A phenylalanine on the target, ribosomal RNA large subunit methyltransferase H from Bacteroidota, lies against both helices of a 69-residue minibinder. All structures and binding effects described here are computed predictions, and none has been measured.

Target sequence: MKITLIRLGKLHLPFAQAGFDEYSKRLKHYVKFNDELLVVTSKSKEEASIKKLEGEAILKKIQATDYLVLLDERGKSFSSPGFAKFIEQMQLKTNHLVFVIGGAYGFDESVYARANAQLSISEFTFSHQLVPLIFGEQLYRAFTIIKGEPYHHS

Starting binder: SEEEREALKKRFQEYLDGVRLVASKFLEFLDENGGEIDEDSEEFKIFSQLVDYLEKKMEEVQEELRALQ

Structure prediction before any mutation:
Amino acid sequence: MKITLIRLGKLHLPFAQAGFDEYSKRLKHYVKFNDELLVVTSKSKEEASIKKLEGEAILKKIQATDYLVLLDERGKSFSSPGFAKFIEQMQLKTNHLVFVIGGAYGFDESVYARANAQLSISEFTFSHQLVPLIFGEQLYRAFTIIKGEPYHHS
Amino acid sequence: SEEEREALKKRFQEYLDGVRLVASKFLEFLDENGGEIDEDSEEFKIFSQLVDYLEKKMEEVQEELRALQ
């Protein structure tokens, strides 16, 4: 299974970028992990126009067989063991698991209509600068739980 | 088990290394921008939020270690 993280915002803070890069590096020891930055330029500053253009860019990256997960505060929260179980189940269901961090205005309705699931990575609202790092940490922990079970070596 | 304890100790060290990395990068950022901490800046608030998150994770690991007694 391949995992892709789609991001709509560039990281501008060096410590946030460094933290995310570290977890991305650690993840690549467990899974084929891709980080994709989508840059969407809009002549309109209208929220609905920006969301629509971002949604079109997201959906253009998604194949019909991809399992699409939106990282959304309205999504279902997981414990660390619960997220590890979700990842294990996805390894049996899809060859490509895609997570998307939305832009400043959230997701267009077309993106919600395509999505297979919606997850909340924390009960706290994080700066857009931290969301990739927080996600990377939680996904890395999920893989360490999967690999760290007492019986995996026996 | 000892294997479980060692995995938790490694995870704790990884969080601690994470705090050290992000603090080092924040200090470099300050040096490039005049070297003064502005505790009201958005950059400092975001840095503080990240450190708080990582330290909370470290506390969770310590609780898990205690539960393995």

That phenylalanine, target F15, forms a hydrophobic patch with L13, L130 and L133, while target R26, E137, Y140 and R141 offer a more polar surface. Mutations are always in the binder, and each design is built from and compared with the incumbent, the best design so far.

Q: What do E14A, F26M, L54I and K57I do? E14 salt-bridges target R26 and hydrogen-bonds target Y140, F26 contacts target F15, L54 grazes target Y23, and K57 lies near target R141.

A: They are predicted to weaken binding, so the starting binder stays. M26 still meets target F15 and I57 gains target E137, but A14 makes only a backbone hydrogen bond to target R26. Losing the glutamate's interactions may outweigh the gains.

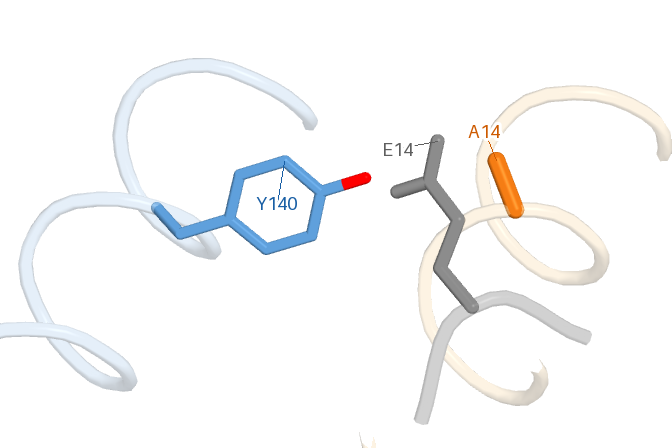
E14A beside target Y140, overlaid on the new pose, with the old side chain gray, the new orange and the target blue. These views use one predicted model apiece and draw its polar contacts as dashes; the text counts only contacts that most of the models share.

Q: What about E55M, at a second-helix position with no consistent target contact?

A: It is expected to give a weaker binder and is dropped. Methionine finds no lasting partner either, so the contacts leave this unexplained.

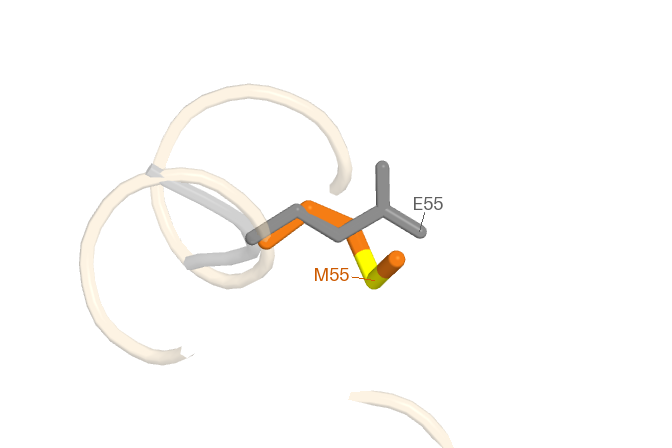
E55M, with no target residue near enough to draw.

Q: How do E3L, V22A, E43K and Y53A fare? E3 and V22 brush target P150 and F15 respectively, and E43 contacts target L13. Y53 lies against target F126, I134 and E137, hydrogen-bonding the last.

A: They are predicted to destabilize the complex greatly, and no reliable pose emerges. Removing the tyrosine's ring and hydroxyl is a plausible cause, though it is not tested alone.

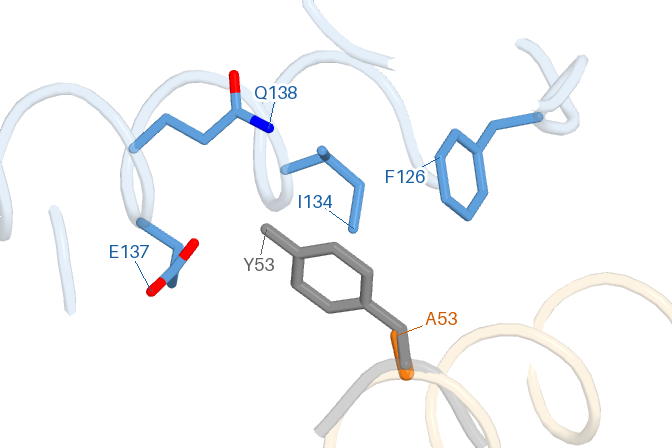
Y53A on the incumbent's pose, with target F126, I134, E137 and Q138.

Q: What follows from V22T, K25A, I46L and E60Y? V22 grazes target F15, K25 contacts target F15 and A18, I46 nestles among target L13, F15, S127 and L130, and E60 salt-bridges target R141.

A: This design is expected to be a much weaker binder, and its placement is uncertain. It may disturb the packing around target F15 while also giving up a charge pair.

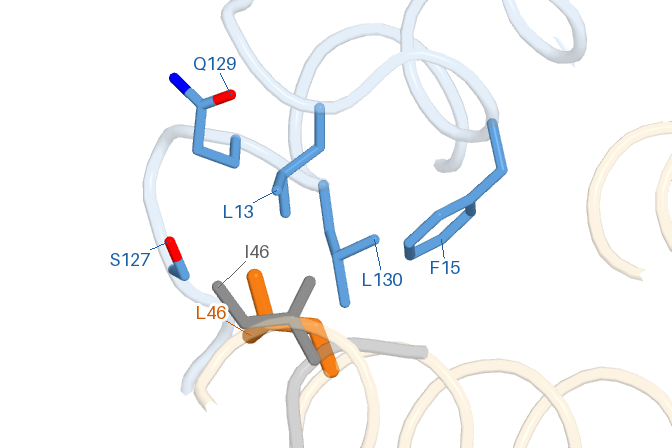
I46L among target L13, F15, S127, Q129 and L130.

Q: What does L54M do, where leucine only skims target Y23?

A: It is predicted to weaken binding sharply. Methionine also just skims that ring, but contacts shift elsewhere. Binder L21, Y53 and K56 gain partners, while E14 loses its salt bridge to target R26 and its packing against target Y140. The longer side chain may change how the helices sit.

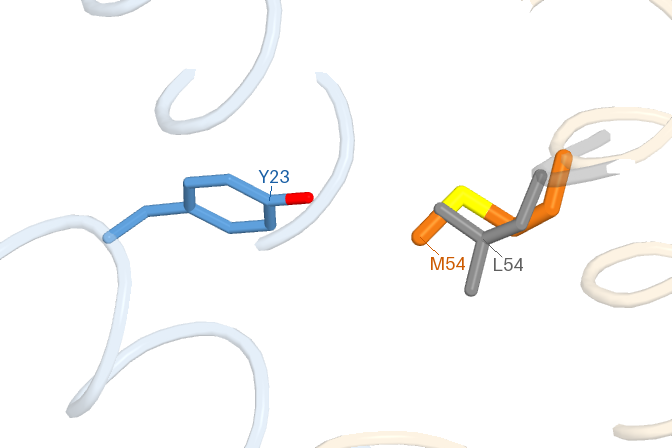
L54M beside target Y23.

Q: How about R11E, E43P, L50R and E63A? R11 sits near target R141, E43 contacts target L13, L50 rests against target F15, L130 and L133, and E63 has no regular partner.

A: Strong destabilization of the complex is predicted, with no dependable pose. Among the four, L50R is a likely culprit because it forces a charge into the hydrophobic patch.

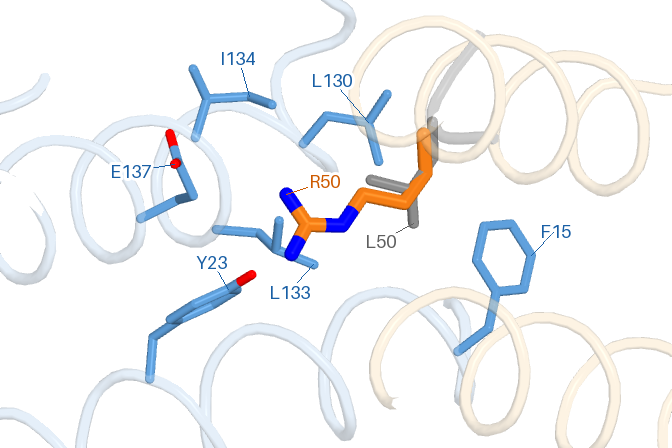
L50R on the incumbent's pose, with target residues including F15, L130 and L133.

Q: What comes of E14P, F26I, Q49I and K56W? E14 engages target R26 and Y140, F26 meets target F15, and K56 brushes target F124. Q49 hydrogen-bonds the target's T125 backbone and contacts its F126 and L130.

A: Binding is predicted to weaken greatly, and the pose is unresolved. Proline may disrupt the first helix, and isoleucine cannot supply glutamine's hydrogen bond.

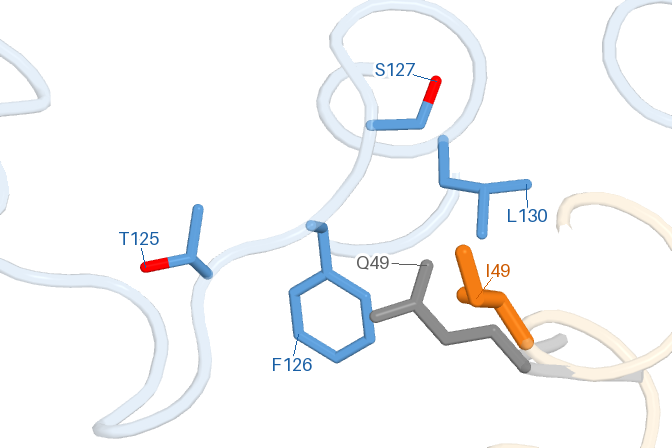
Q49I on the incumbent's pose, with target T125, F126, S127 and L130.

Q: And E14V, V22I, F47V and Q49I? E14 and Q49 have the partners just described, while F47 presses on target F15 and V22 grazes it.

A: A far weaker binder is expected, with no trustworthy placement. Two polar side chains and an aromatic ring give way to beta-branched residues, which may cost both contacts and helix stability.

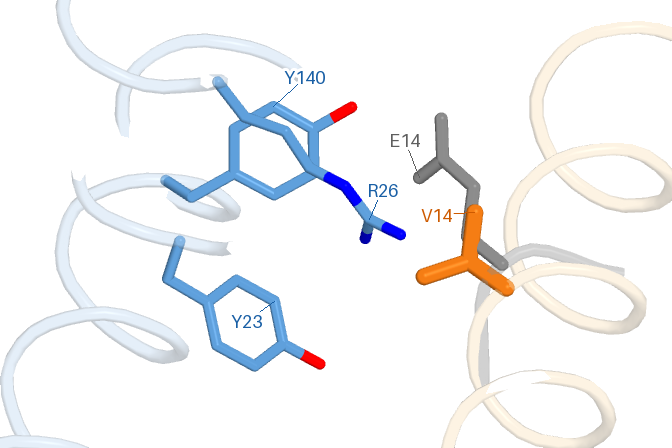
E14V on the incumbent's pose, with target Y23, R26 and Y140.

Q: What does E14V do alone, replacing the partner of target R26 and Y140?

A: It is predicted to weaken binding, though less than the previous combination. Valine still touches target R26 but loses the salt bridge and all contact with target Y140, suggesting that glutamate's reach and carboxylate matter. The starting binder remains the incumbent.

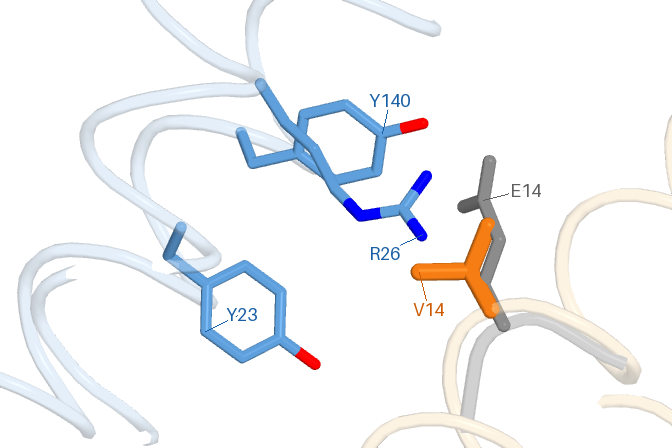
E14V with target Y23, R26 and Y140.

Q: What does V22A do alone, where valine lightly touches target F15?

A: It is predicted to stabilize the complex, and this design becomes the incumbent. Alanine still grazes target F15, K25 gains target P14, and Q49 loses target L130. A smaller, helix-favoring residue may let the first helix settle better. The earlier design containing V22A therefore probably suffers from its other mutations.

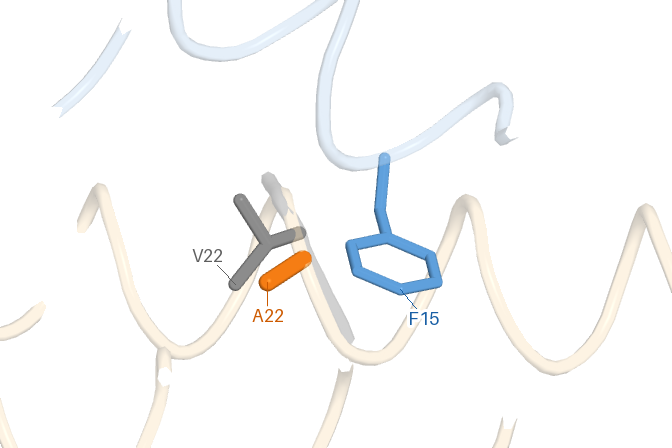
V22A beside target F15.

Q: How do R11Q, K25E, E43N and I46Y fare? R11 touches target R141, K25 spans target P14, F15 and A18, E43 meets target L13, and I46 occupies the hydrophobic patch.

A: They are predicted to destabilize the complex severely, leaving no clear pose. Tyrosine may be too bulky for the isoleucine's space, and glutamate offers less hydrocarbon for packing than lysine.

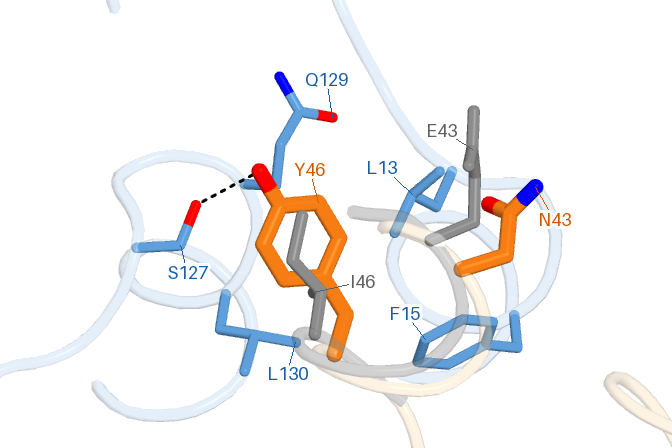
I46Y and E43N with target L13, F15, S127, Q129 and L130.

Q: What about E14D, L21Y, F29Y and E43F? E14 hydrogen-bonds target Y140, L21 contacts target A18, F29 meets target L13 and P14, and E43 also touches target L13.

A: This is expected to be a much weaker binder, whose position cannot be modelled reliably. Aspartate may fall short of target Y140, and three larger side chains may crowd the interface.

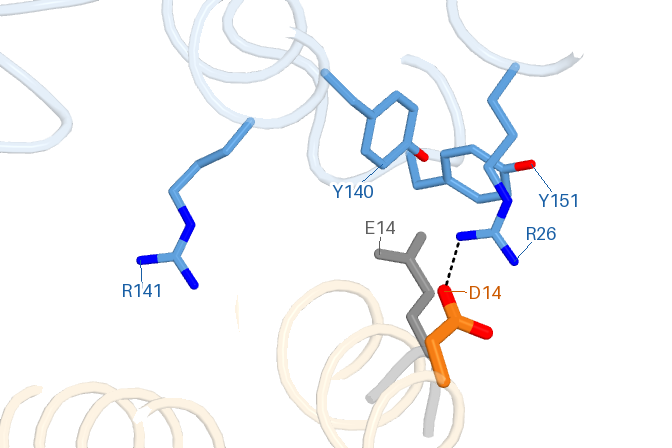
E14D with target R26, Y140, R141 and Y151.

Q: What follows from R11E, G18M, F26Y and G35E? R11 lies against the similarly charged target R141, and F26 contacts target F15. Neither G18, in the first helix, nor G35, in the loop, has a steady partner.

A: They are predicted to strengthen binding, and all four pass into the new incumbent. E11 salt-bridges target R141, which binder Y15 now packs against too, and M18 reaches target G19, E22 and Y23. Y26 keeps target F15, E35 has no lasting contact, and K25 loses target P14. Turning repulsion into attraction and filling a gap probably help, though neither is isolated.

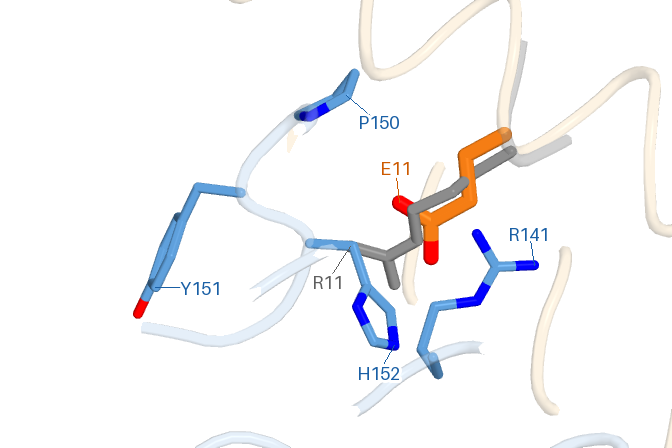
R11E with target R141, P150, Y151 and H152.

Q: What do E11R, Y15N, I46A and Q49A do? E11 pairs with target R141, Y15 hydrogen-bonds target E137 and R141, I46 fills the hydrophobic patch, and Q49 bonds to the backbone of target T125 and S127.

A: They are predicted to destabilize the complex and are dropped. R11 restores the like-charge pairing, N15 and A49 only brush the target, and A46 retains just target L130. Repulsion, lost hydrogen bonds and thinner packing could all contribute.

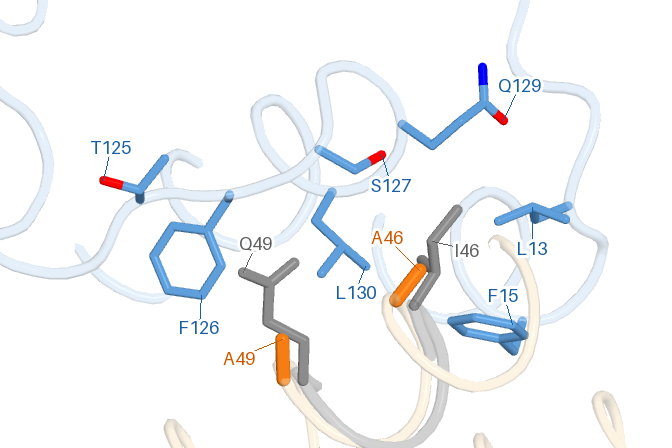
I46A and Q49A with target residues including F15, T125, S127 and L130.

Q: How about K10P, L21V, Y26H and Y53S? K10 has no regular partner, L21 meets target A18, and Y26 meets target F15. Y53 contacts target F126 and I134 and hydrogen-bonds target E137 and Q138.

A: Binding is predicted to weaken drastically, without a credible pose. Serine, like alanine earlier, probably cannot replace the tyrosine's broad contact, although proline in the first helix could also be responsible.

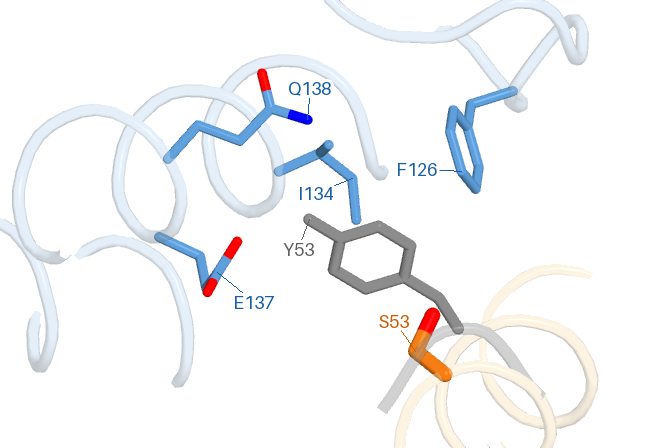
Y53S on the incumbent's pose, with target F126, I134, E137 and Q138.

Q: What comes of E11R, M18G, A22V and E43P? E11 salt-bridges target R141, M18 covers target G19, E22 and Y23, A22 grazes target F15, and E43 contacts target L13.

A: A weaker binder is expected, so the incumbent stays. P43 keeps target L13, but G18 loses the methionine's contacts, and target R141 faces an arginine again while losing binder E14 and Y15. This fits the suggested value of E11, M18 and A22 without separating their effects.

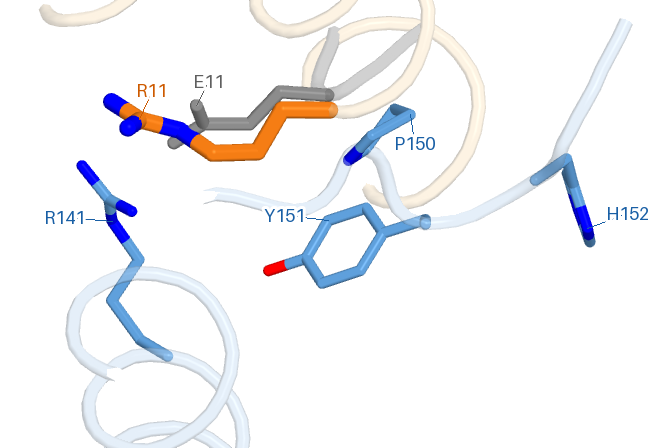
E11R with target R141, P150, Y151 and H152.

The best design overall carries R11E, G18M, V22A, F26Y and G35E, and is expected to be a far stronger binder than the start.

Final binder: SEEEREALKKEFQEYLDMVRLAASKYLEFLDENGEEIDEDSEEFKIFSQLVDYLEKKMEEVQEELRALQ

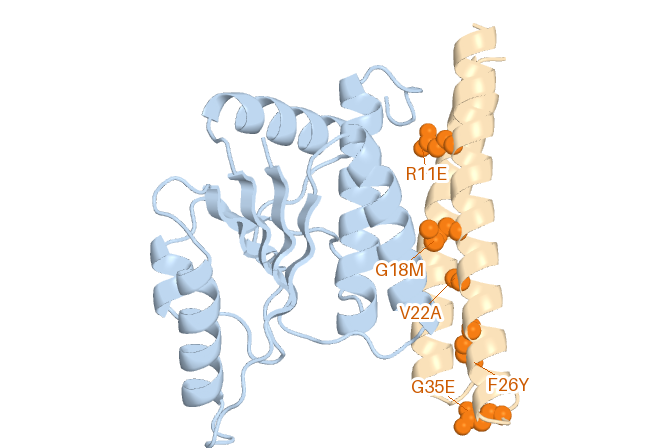
The final complex, with the target pale blue, the binder pale orange and side chains that differ from the start as orange spheres.

The predictions favor a binder that covers the patch around target F15 and L130 with well-fitted hydrophobic residues: aliphatic I46 and L50, and aromatic rings at 26 and 47. Binder L21, K25 and F29 line the edge, alanine is preferred to valine at 22, and M18 reaches across to the target's helix.

On the polar side, they favor binder glutamates at 11 and 14 facing target R141 and Y140, tyrosines at 15 and 53 bonding to target E137, and glutamine at 49 for the target's backbone. They argue against a positive charge near target R141, a charge or extra bulk in the hydrophobic patch, shortened tyrosines and prolines in the first helix, though these lessons rest on combined mutations. Single mutations also disfavor methionine at binder positions 54 and 55, despite their scant contact with the target.